# Side-chain swaps in a minibinder against a DinB-like protein

An exposed phenylalanine projects from one helix of the target, a DinB-like domain-containing protein from an Acidobacteriota bacterium. Nonpolar residues surround it, with arginines further along the helix and proline-containing loops nearby.

The target sequence is: MGVGDVHPTTKQIRDAIANSTDGLSEQQFRLHPDGKWDAAGILEHLALTFGTTASLFHKILREGRPLATSPTLRHRAAQLFVLTFGYIPSGTKSPKRVEPTGISGREARELIFANLEKMELAFAECEKLFGDEVKIADHPVLGPIRLSGWRKFHLLHTRHHMKQIDELTATYASATSDIAAAS

The starting design, a helical minibinder of 63 residues, is: QLTPREQRQYDGLSPEDKPLFLRFVSERNRGVTIAELFRKFVIDADDDDDDIEDALSWFYGSN

All structures and outcomes here are computed predictions, not laboratory measurements. Each design is made from, and compared with, the best one so far, called the current lead.

## Arg5Glu, Phe41Tyr and Gly61Ala

Together, Arg5Glu, Phe41Tyr and Gly61Ala are predicted to make the binder tighter than the starting design. In helix 4, Ala61 rests against target Trp37, which glycine only grazed, and binder Tyr60 gains a backbone hydrogen bond to target His45. Alanine may also steady the helix. Position 5 still has no lasting contact, and 41 remains marginal. All three swaps carry forward.

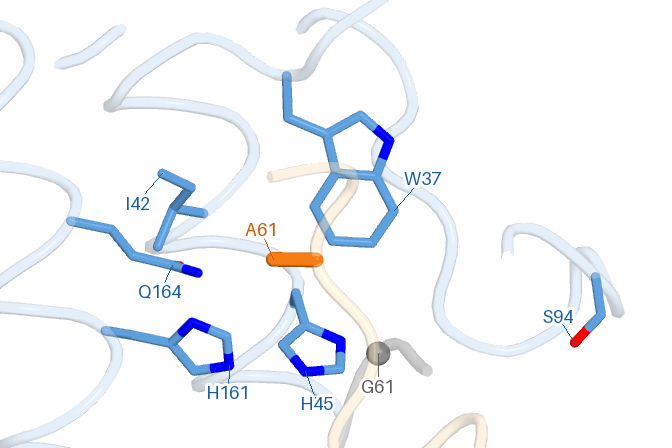
Gly61Ala is shown with the old residue in gray, the new in orange, and target residues including Trp37 and His45 in blue. Dashes in these pictures mark polar contacts in a single prediction; a bond that most other predictions lack is treated as absent in the text.

## Leu13Phe, Leu37Ile and Ser62Asp

According to the structural model, Leu13Phe, Leu37Ile and Ser62Asp greatly decrease binding. In helix 4, Asp62 abandons serine's contacts with target Lys36 and Trp37 and hydrogen-bonds to Gly91, His160 and Gln164. Loop residue Phe13 reaches target Thr84, while binder Phe21 loses target Leu80 and Thr84, perhaps crowded by the new ring. Ile37 keeps target Phe81.

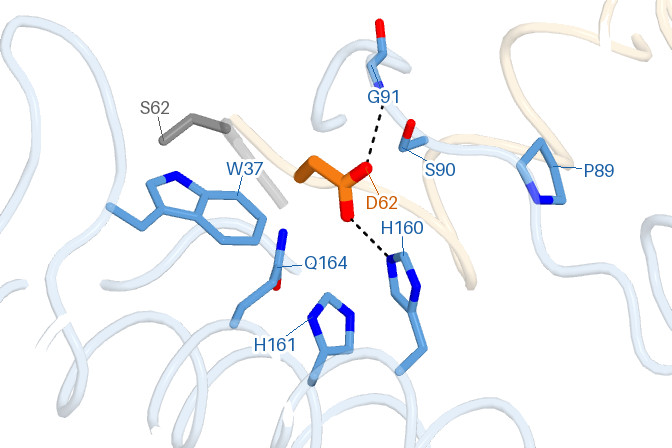
Ser62Asp is shown with target Trp37, Ser90, Gly91, His160 and Gln164.

## Gln9Glu, Phe24Met and Asp54Lys

The binder receives Gln9Glu, Phe24Met and Asp54Lys, and predicted binding is severely impaired. In helix 2, Met24 keeps target Ala77 and Phe81 but loses Leu80 and Phe85, suggesting that a flexible chain cannot cover this patch as a ring does. Lys54 forfeits a salt bridge to target Arg97, and Glu9 loses the hydrogen bond to target Thr84.

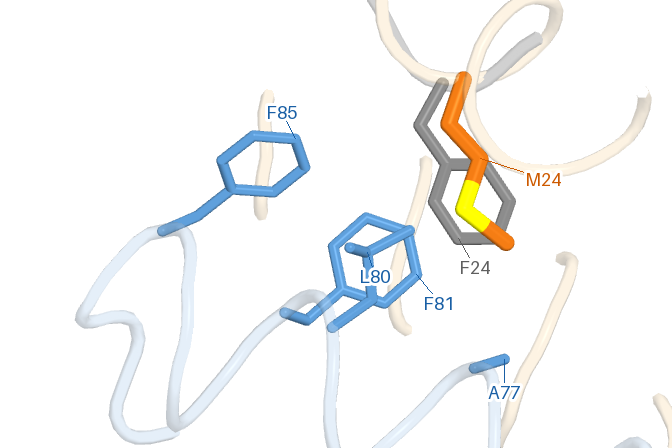
Phe24Met is shown with target Ala77, Leu80, Phe81 and Phe85.

## Phe38Tyr, Asp49Gly and Trp58Glu

Phe38Tyr, Asp49Gly and Trp58Glu are expected to give a tighter binder than the current lead. In helix 3, Tyr38 retains target Phe81, Tyr87 and Pro89, while loop residue Gly49 has no stable partner. Glu58 surrenders all of tryptophan's contacts, including target Thr52, Pro140 and Trp150.

The pose shifts, however, bringing binder Ile52 onto target Val141 and binder Leu56 onto target Pro95 and Pro140. Removing the bulky ring may let helix 4 settle differently, although no swap is tested alone. This design becomes the current lead.

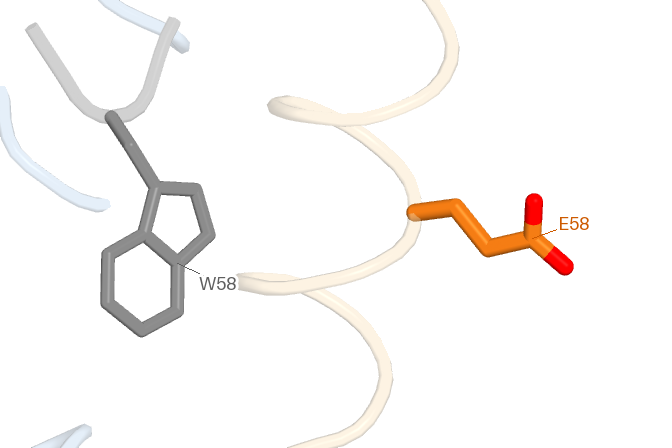
Trp58Glu is shown with the old binder overlaid on the new pose and no target residue near enough to draw.

## Lys18Arg, Phe21Tyr and Ile43Val

In the model, Lys18Arg, Phe21Tyr and Ile43Val leave binding essentially unaffected. Tyr21 in helix 2 covers target Leu80, Thr84 and Phe85 as phenylalanine did, so the hydroxyl seems tolerated. Positions 18 and 43 make no lasting contact before or after. The swaps are not kept.

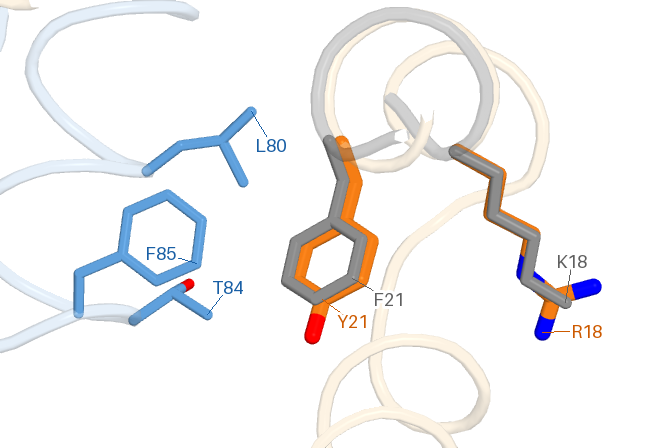
Phe21Tyr and Lys18Arg are shown with target Leu80, Thr84 and Phe85.

## Gln9Ser, Tyr38Ile and Ala61Tyr

With Gln9Ser, Tyr38Ile and Ala61Tyr in place, computed binding weakens. Ser9 in helix 1 appears too short to hydrogen-bond to target Thr84. Ile38 loses target Tyr87, and binder Phe24 and Ile34 both lose target Phe85, suggesting a looser aromatic cluster. Tyr61, like alanine, only brushes target Arg97.

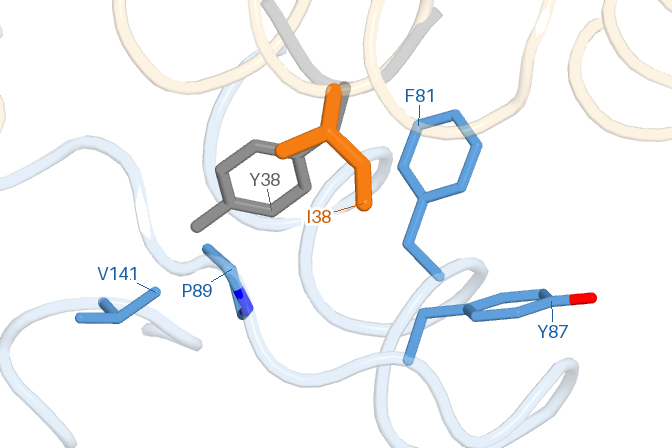
Tyr38Ile is shown with target Phe81, Tyr87, Pro89 and Val141.

## Ala35Leu, Tyr38Met and Ile52Trp

Ala35Leu, Tyr38Met and Ile52Trp are predicted to make a far looser binder. In helix 4, Trp52 keeps target Val141 but leaves Arg74 for Val82 and Pro89. The pose shifts, possibly to accommodate its bulk, and binder Ala55 and Leu56 lose target Pro140 and Pro95, respectively. Met38 keeps tyrosine's partners, while Leu35 finds none.

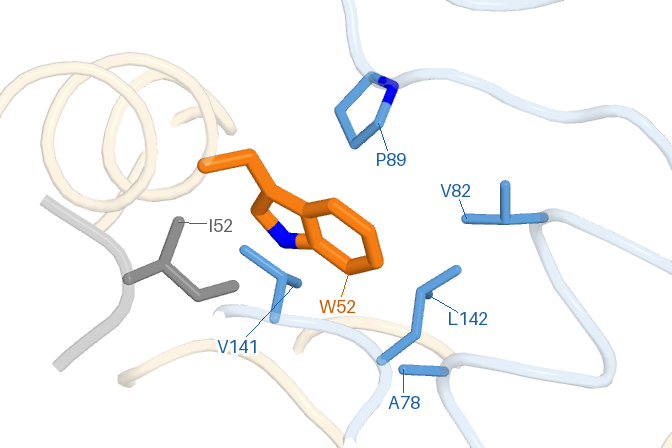
Ile52Trp is shown with target Val82, Pro89 and Val141, the old binder overlaid on the new pose.

## Phe21Ala, Tyr41Leu and Phe59Ile

According to the model, Phe21Ala, Tyr41Leu and Phe59Ile sharply decrease binding. The variant cannot be placed reliably, so its contacts are unknown. In the current lead, Phe21 covers target Leu80, Thr84 and Phe85, Phe59 covers target Thr52, Leu56, Pro140 and Trp150, and Tyr41 is peripheral. Removing rings from separate patches plausibly leaves too little anchorage.

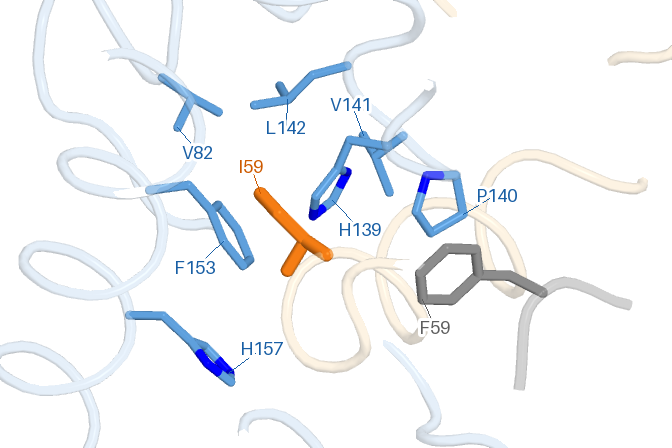
Phe59Ile is overlaid on the earlier design's pose, near target His139, Pro140, Val141 and Phe153.

## Ala35Gly, Leu37Phe and Asp50Pro

The binder is changed by Ala35Gly, Leu37Phe and Asp50Pro, and the predicted result is weaker binding. Loop residue Pro50 replaces a salt bridge to target Arg74 with a backbone hydrogen bond. Phe37 still meets target Phe81 and Gly35 stays marginal, but binder Phe24 loses target Ala77 and Leu80. The helix 3 swaps may disturb neighbouring helix 2.

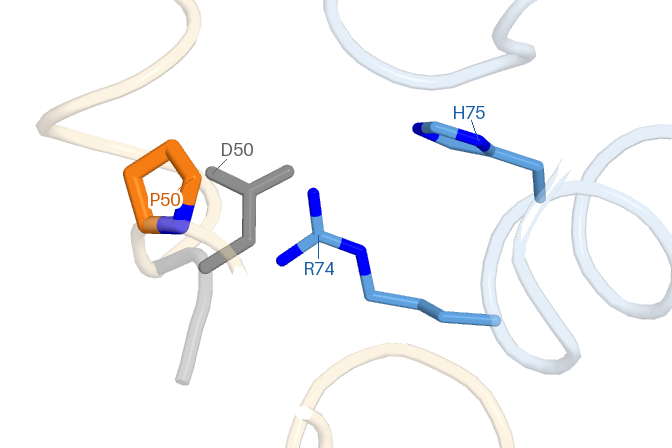
Asp50Pro is shown with target Arg74 and His75.

## Val42Tyr, Asp50Glu and Ile52Arg

Val42Tyr, Asp50Glu and Ile52Arg are expected to loosen binding greatly. Val42 in helix 3 fits against target Ala77, Ala78 and Phe81. Tyrosine, probably too large there, keeps only Ala78 of these and reaches target Arg74 and Val141. Glu50 loses the Arg74 salt bridge despite keeping its charge, and Arg52 leaves target Arg74 and Val141 for Thr92.

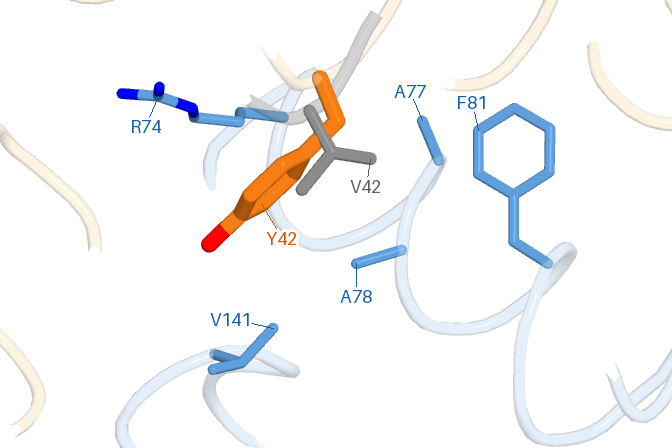
Val42Tyr is shown with target Arg74, Ala77, Ala78, Phe81 and Val141.

## Gln9Glu, Phe21Tyr and Leu56Ile

As modelled, Gln9Glu, Phe21Tyr and Leu56Ile leave binding about the same. Glu9 still touches target Thr84 but lacks glutamine's hydrogen-bond donor, Tyr21 slips off Thr84, and Ile56 keeps target Pro95 and Val141 without Pro140. These losses seem affordable, which suggests that Phe24Met or Asp54Lys drove the earlier drop involving Gln9Glu. The current lead stands.

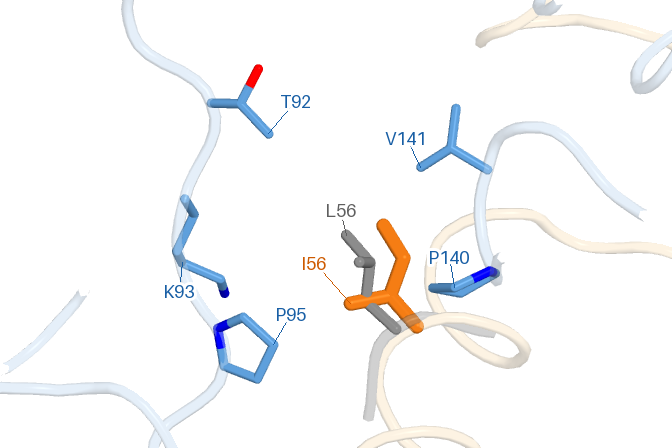
Leu56Ile is shown with target Pro95, Pro140 and Val141.

## Leu13Glu, Tyr41Trp and Asn63Leu

After Leu13Glu, Tyr41Trp and Asn63Leu, predicted binding is impaired. Glu13 trades nonpolar contact with target Leu80 for a hydrogen bond to Thr84. Terminal Leu63 gains target Thr52 but loses a backbone hydrogen bond to target Ser55. Trp41 lies more fully on target Ala77 and Phe81, yet binder Phe24 loses Ala77, so the new packing may merely displace the old.

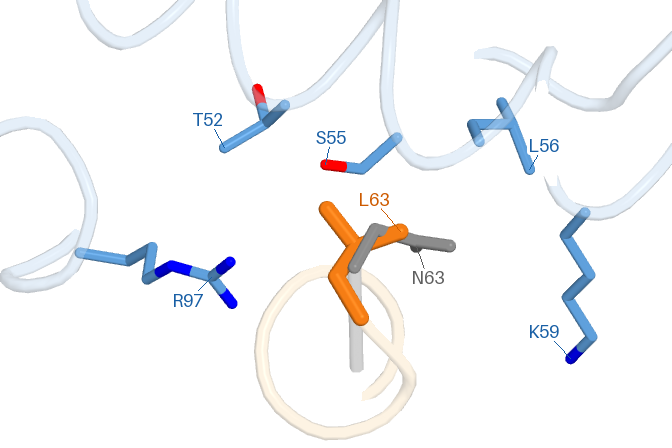
Asn63Leu is shown with target Thr52, Ser55 and Leu56.

## Asp17Ser, Tyr38Phe and Tyr60Phe

Asp17Ser, Tyr38Phe and Tyr60Phe are predicted to give a looser binder. Tyr60 in helix 4 lies among target Thr49, Thr52, Pro95, Arg97 and Val98, a partly polar setting that may suit its hydroxyl. Phe60 moves toward target Ile88, Val141 and Phe153 as the pose shifts, and binder Leu56 loses target Pro95 and Pro140. Contacts at 17 and 38 are unchanged.

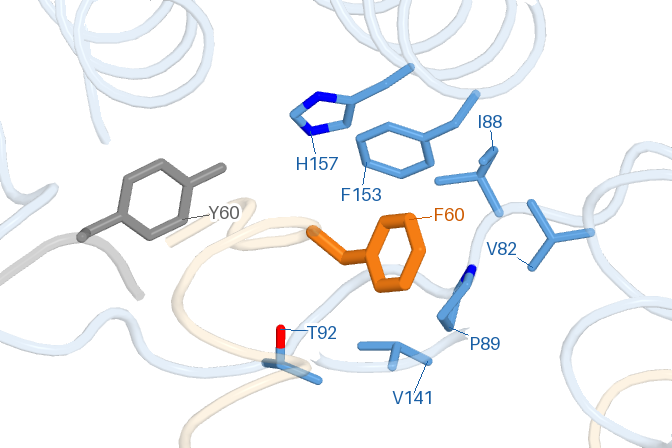
Tyr60Phe is shown with target Ile88, Pro89, Val141, Phe153 and His157, the old binder overlaid on the new pose.

## Ile34Val, Ile52Trp and Ala55Tyr

The model indicates that Ile34Val, Ile52Trp and Ala55Tyr decrease binding. Val34 in helix 3, one carbon shorter, keeps target Phe81 and Tyr87 but misses Phe85. Trp52 and Tyr55 leave target Val141 and Pro140, respectively, and both meet target Leu73, as though the space beside that loop were too narrow for them.

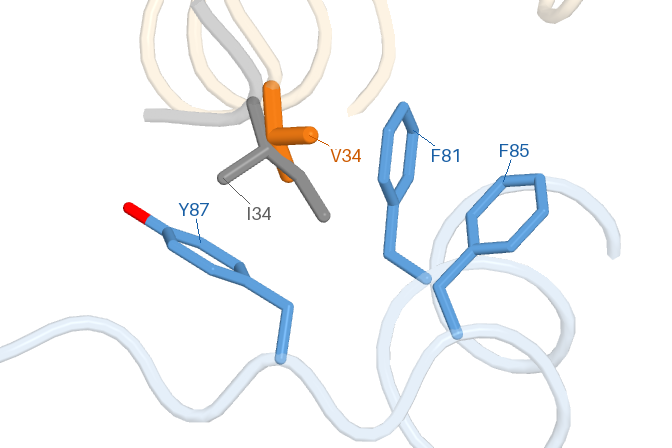
Ile34Val is shown with target Phe81, Phe85 and Tyr87.

## Val42Ala, Asp50His and Ile52Arg

The binder takes on Val42Ala, Asp50His and Ile52Arg, and a large loss of computed binding follows. Ala42 retains target Ala77 and Ala78 but falls short of Phe81. His50 drops the salt bridge to target Arg74, while Arg52 puts a positive charge beside that arginine, probably turning attraction into repulsion.

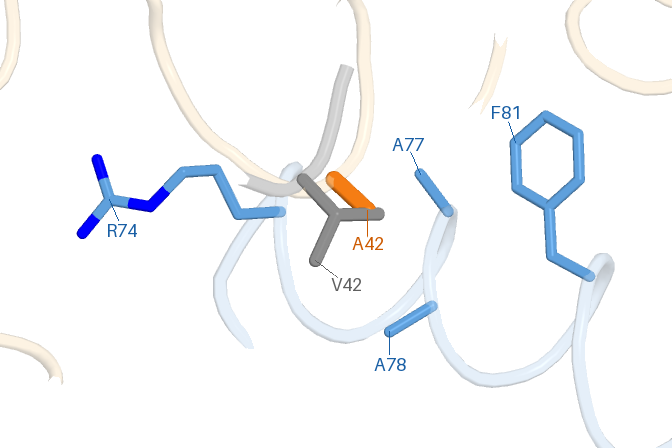
Val42Ala is shown with target Arg74, Ala77, Ala78 and Phe81.

## Phe24Asn, Tyr38Asn and Asn63Asp

Phe24Asn, Tyr38Asn and Asn63Asp are expected to make the binder much looser. No trustworthy arrangement of the complex emerges. Both replaced rings contact target Phe81 in the current lead, and small polar amides are presumably poor substitutes on so hydrophobic a surface. Asp63 adds charge where asparagine met target Ser55 and Leu56.

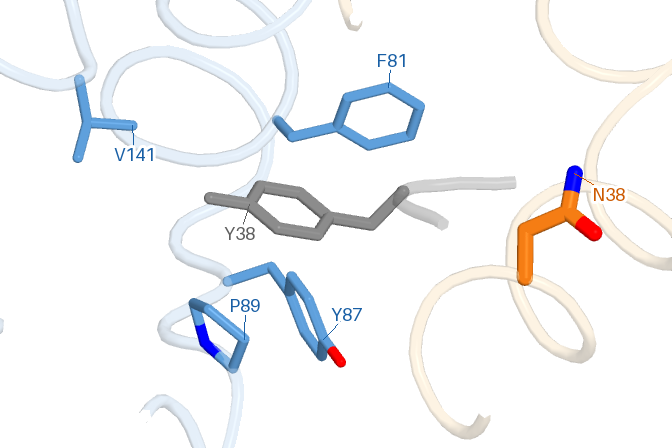
Tyr38Asn is overlaid on the earlier design's pose, near target Phe81, Tyr87, Pro89 and Val141.

## Tyr38Phe, Glu53Leu and Phe59Tyr

According to the structural model, Tyr38Phe, Glu53Leu and Phe59Tyr reduce binding. Tyr59 loses phenylalanine's hold on target Thr52, Leu56, Pro140 and Trp150, perhaps because a hydroxyl is costly to bury there. Alternatively, Leu53 may draw helix 4 away through its new contact with target Leu73. Phe38 keeps the same partners as tyrosine.

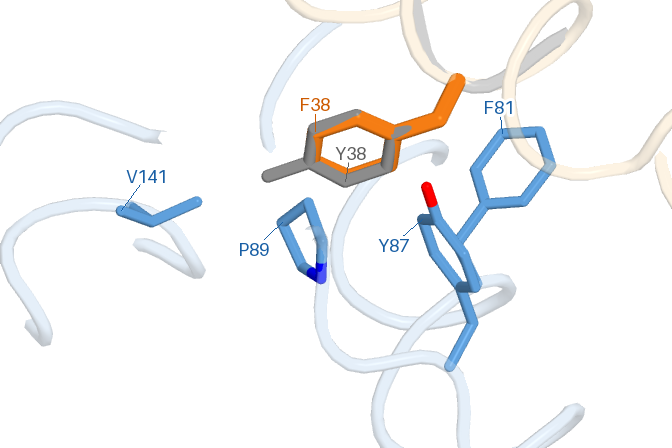
Tyr38Phe is shown with target Phe81, Tyr87, Pro89 and Val141.

## The resulting design and the target's preferences

The best predicted binder is the fourth design, which carries Arg5Glu, Phe38Tyr, Phe41Tyr, Asp49Gly, Trp58Glu and Gly61Ala and has a confidently modelled interface.

Its sequence is: QLTPEEQRQYDGLSPEDKPLFLRFVSERNRGVTIAELYRKYVIDADDDGDDIEDALSEFYASN

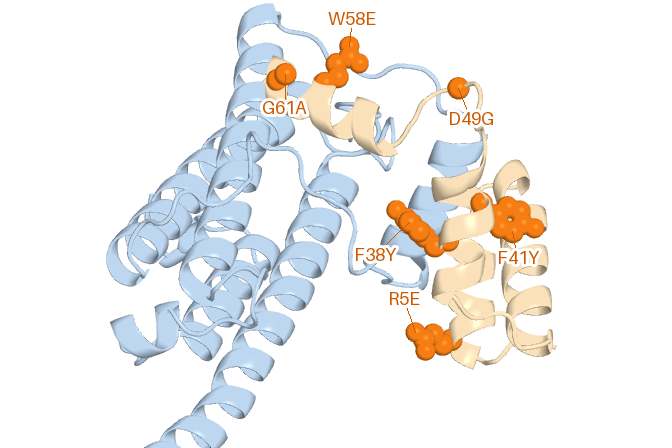
The whole complex is shown with the target in pale blue, the binder in pale orange, and side chains that differ from the start as orange spheres.

Because swaps come in groups, preferences at single positions are inferences. The predictions favor a hydrophobic cover over target Phe81 and its neighbours Leu80, Phe85 and Tyr87. On the binder, this means aromatic rings at 21, 24 and 38, leucines at 13 and 37, isoleucine at 34 and a mid-sized valine at 42. Either phenylalanine or tyrosine serves at 21.

They also favor binder Asp50 opposite target Arg74, and aliphatic residues at binder 52, 55 and 56 against target Pro140 and Val141. Further along helix 4, Phe59 suits a largely nonpolar site and Tyr60 a more polar one, while tryptophan at 58 is dispensable. The predictions argue against small or polar replacements for the anchoring rings, bulky rings at 42, 52 or 55, and positive charge near target Arg74.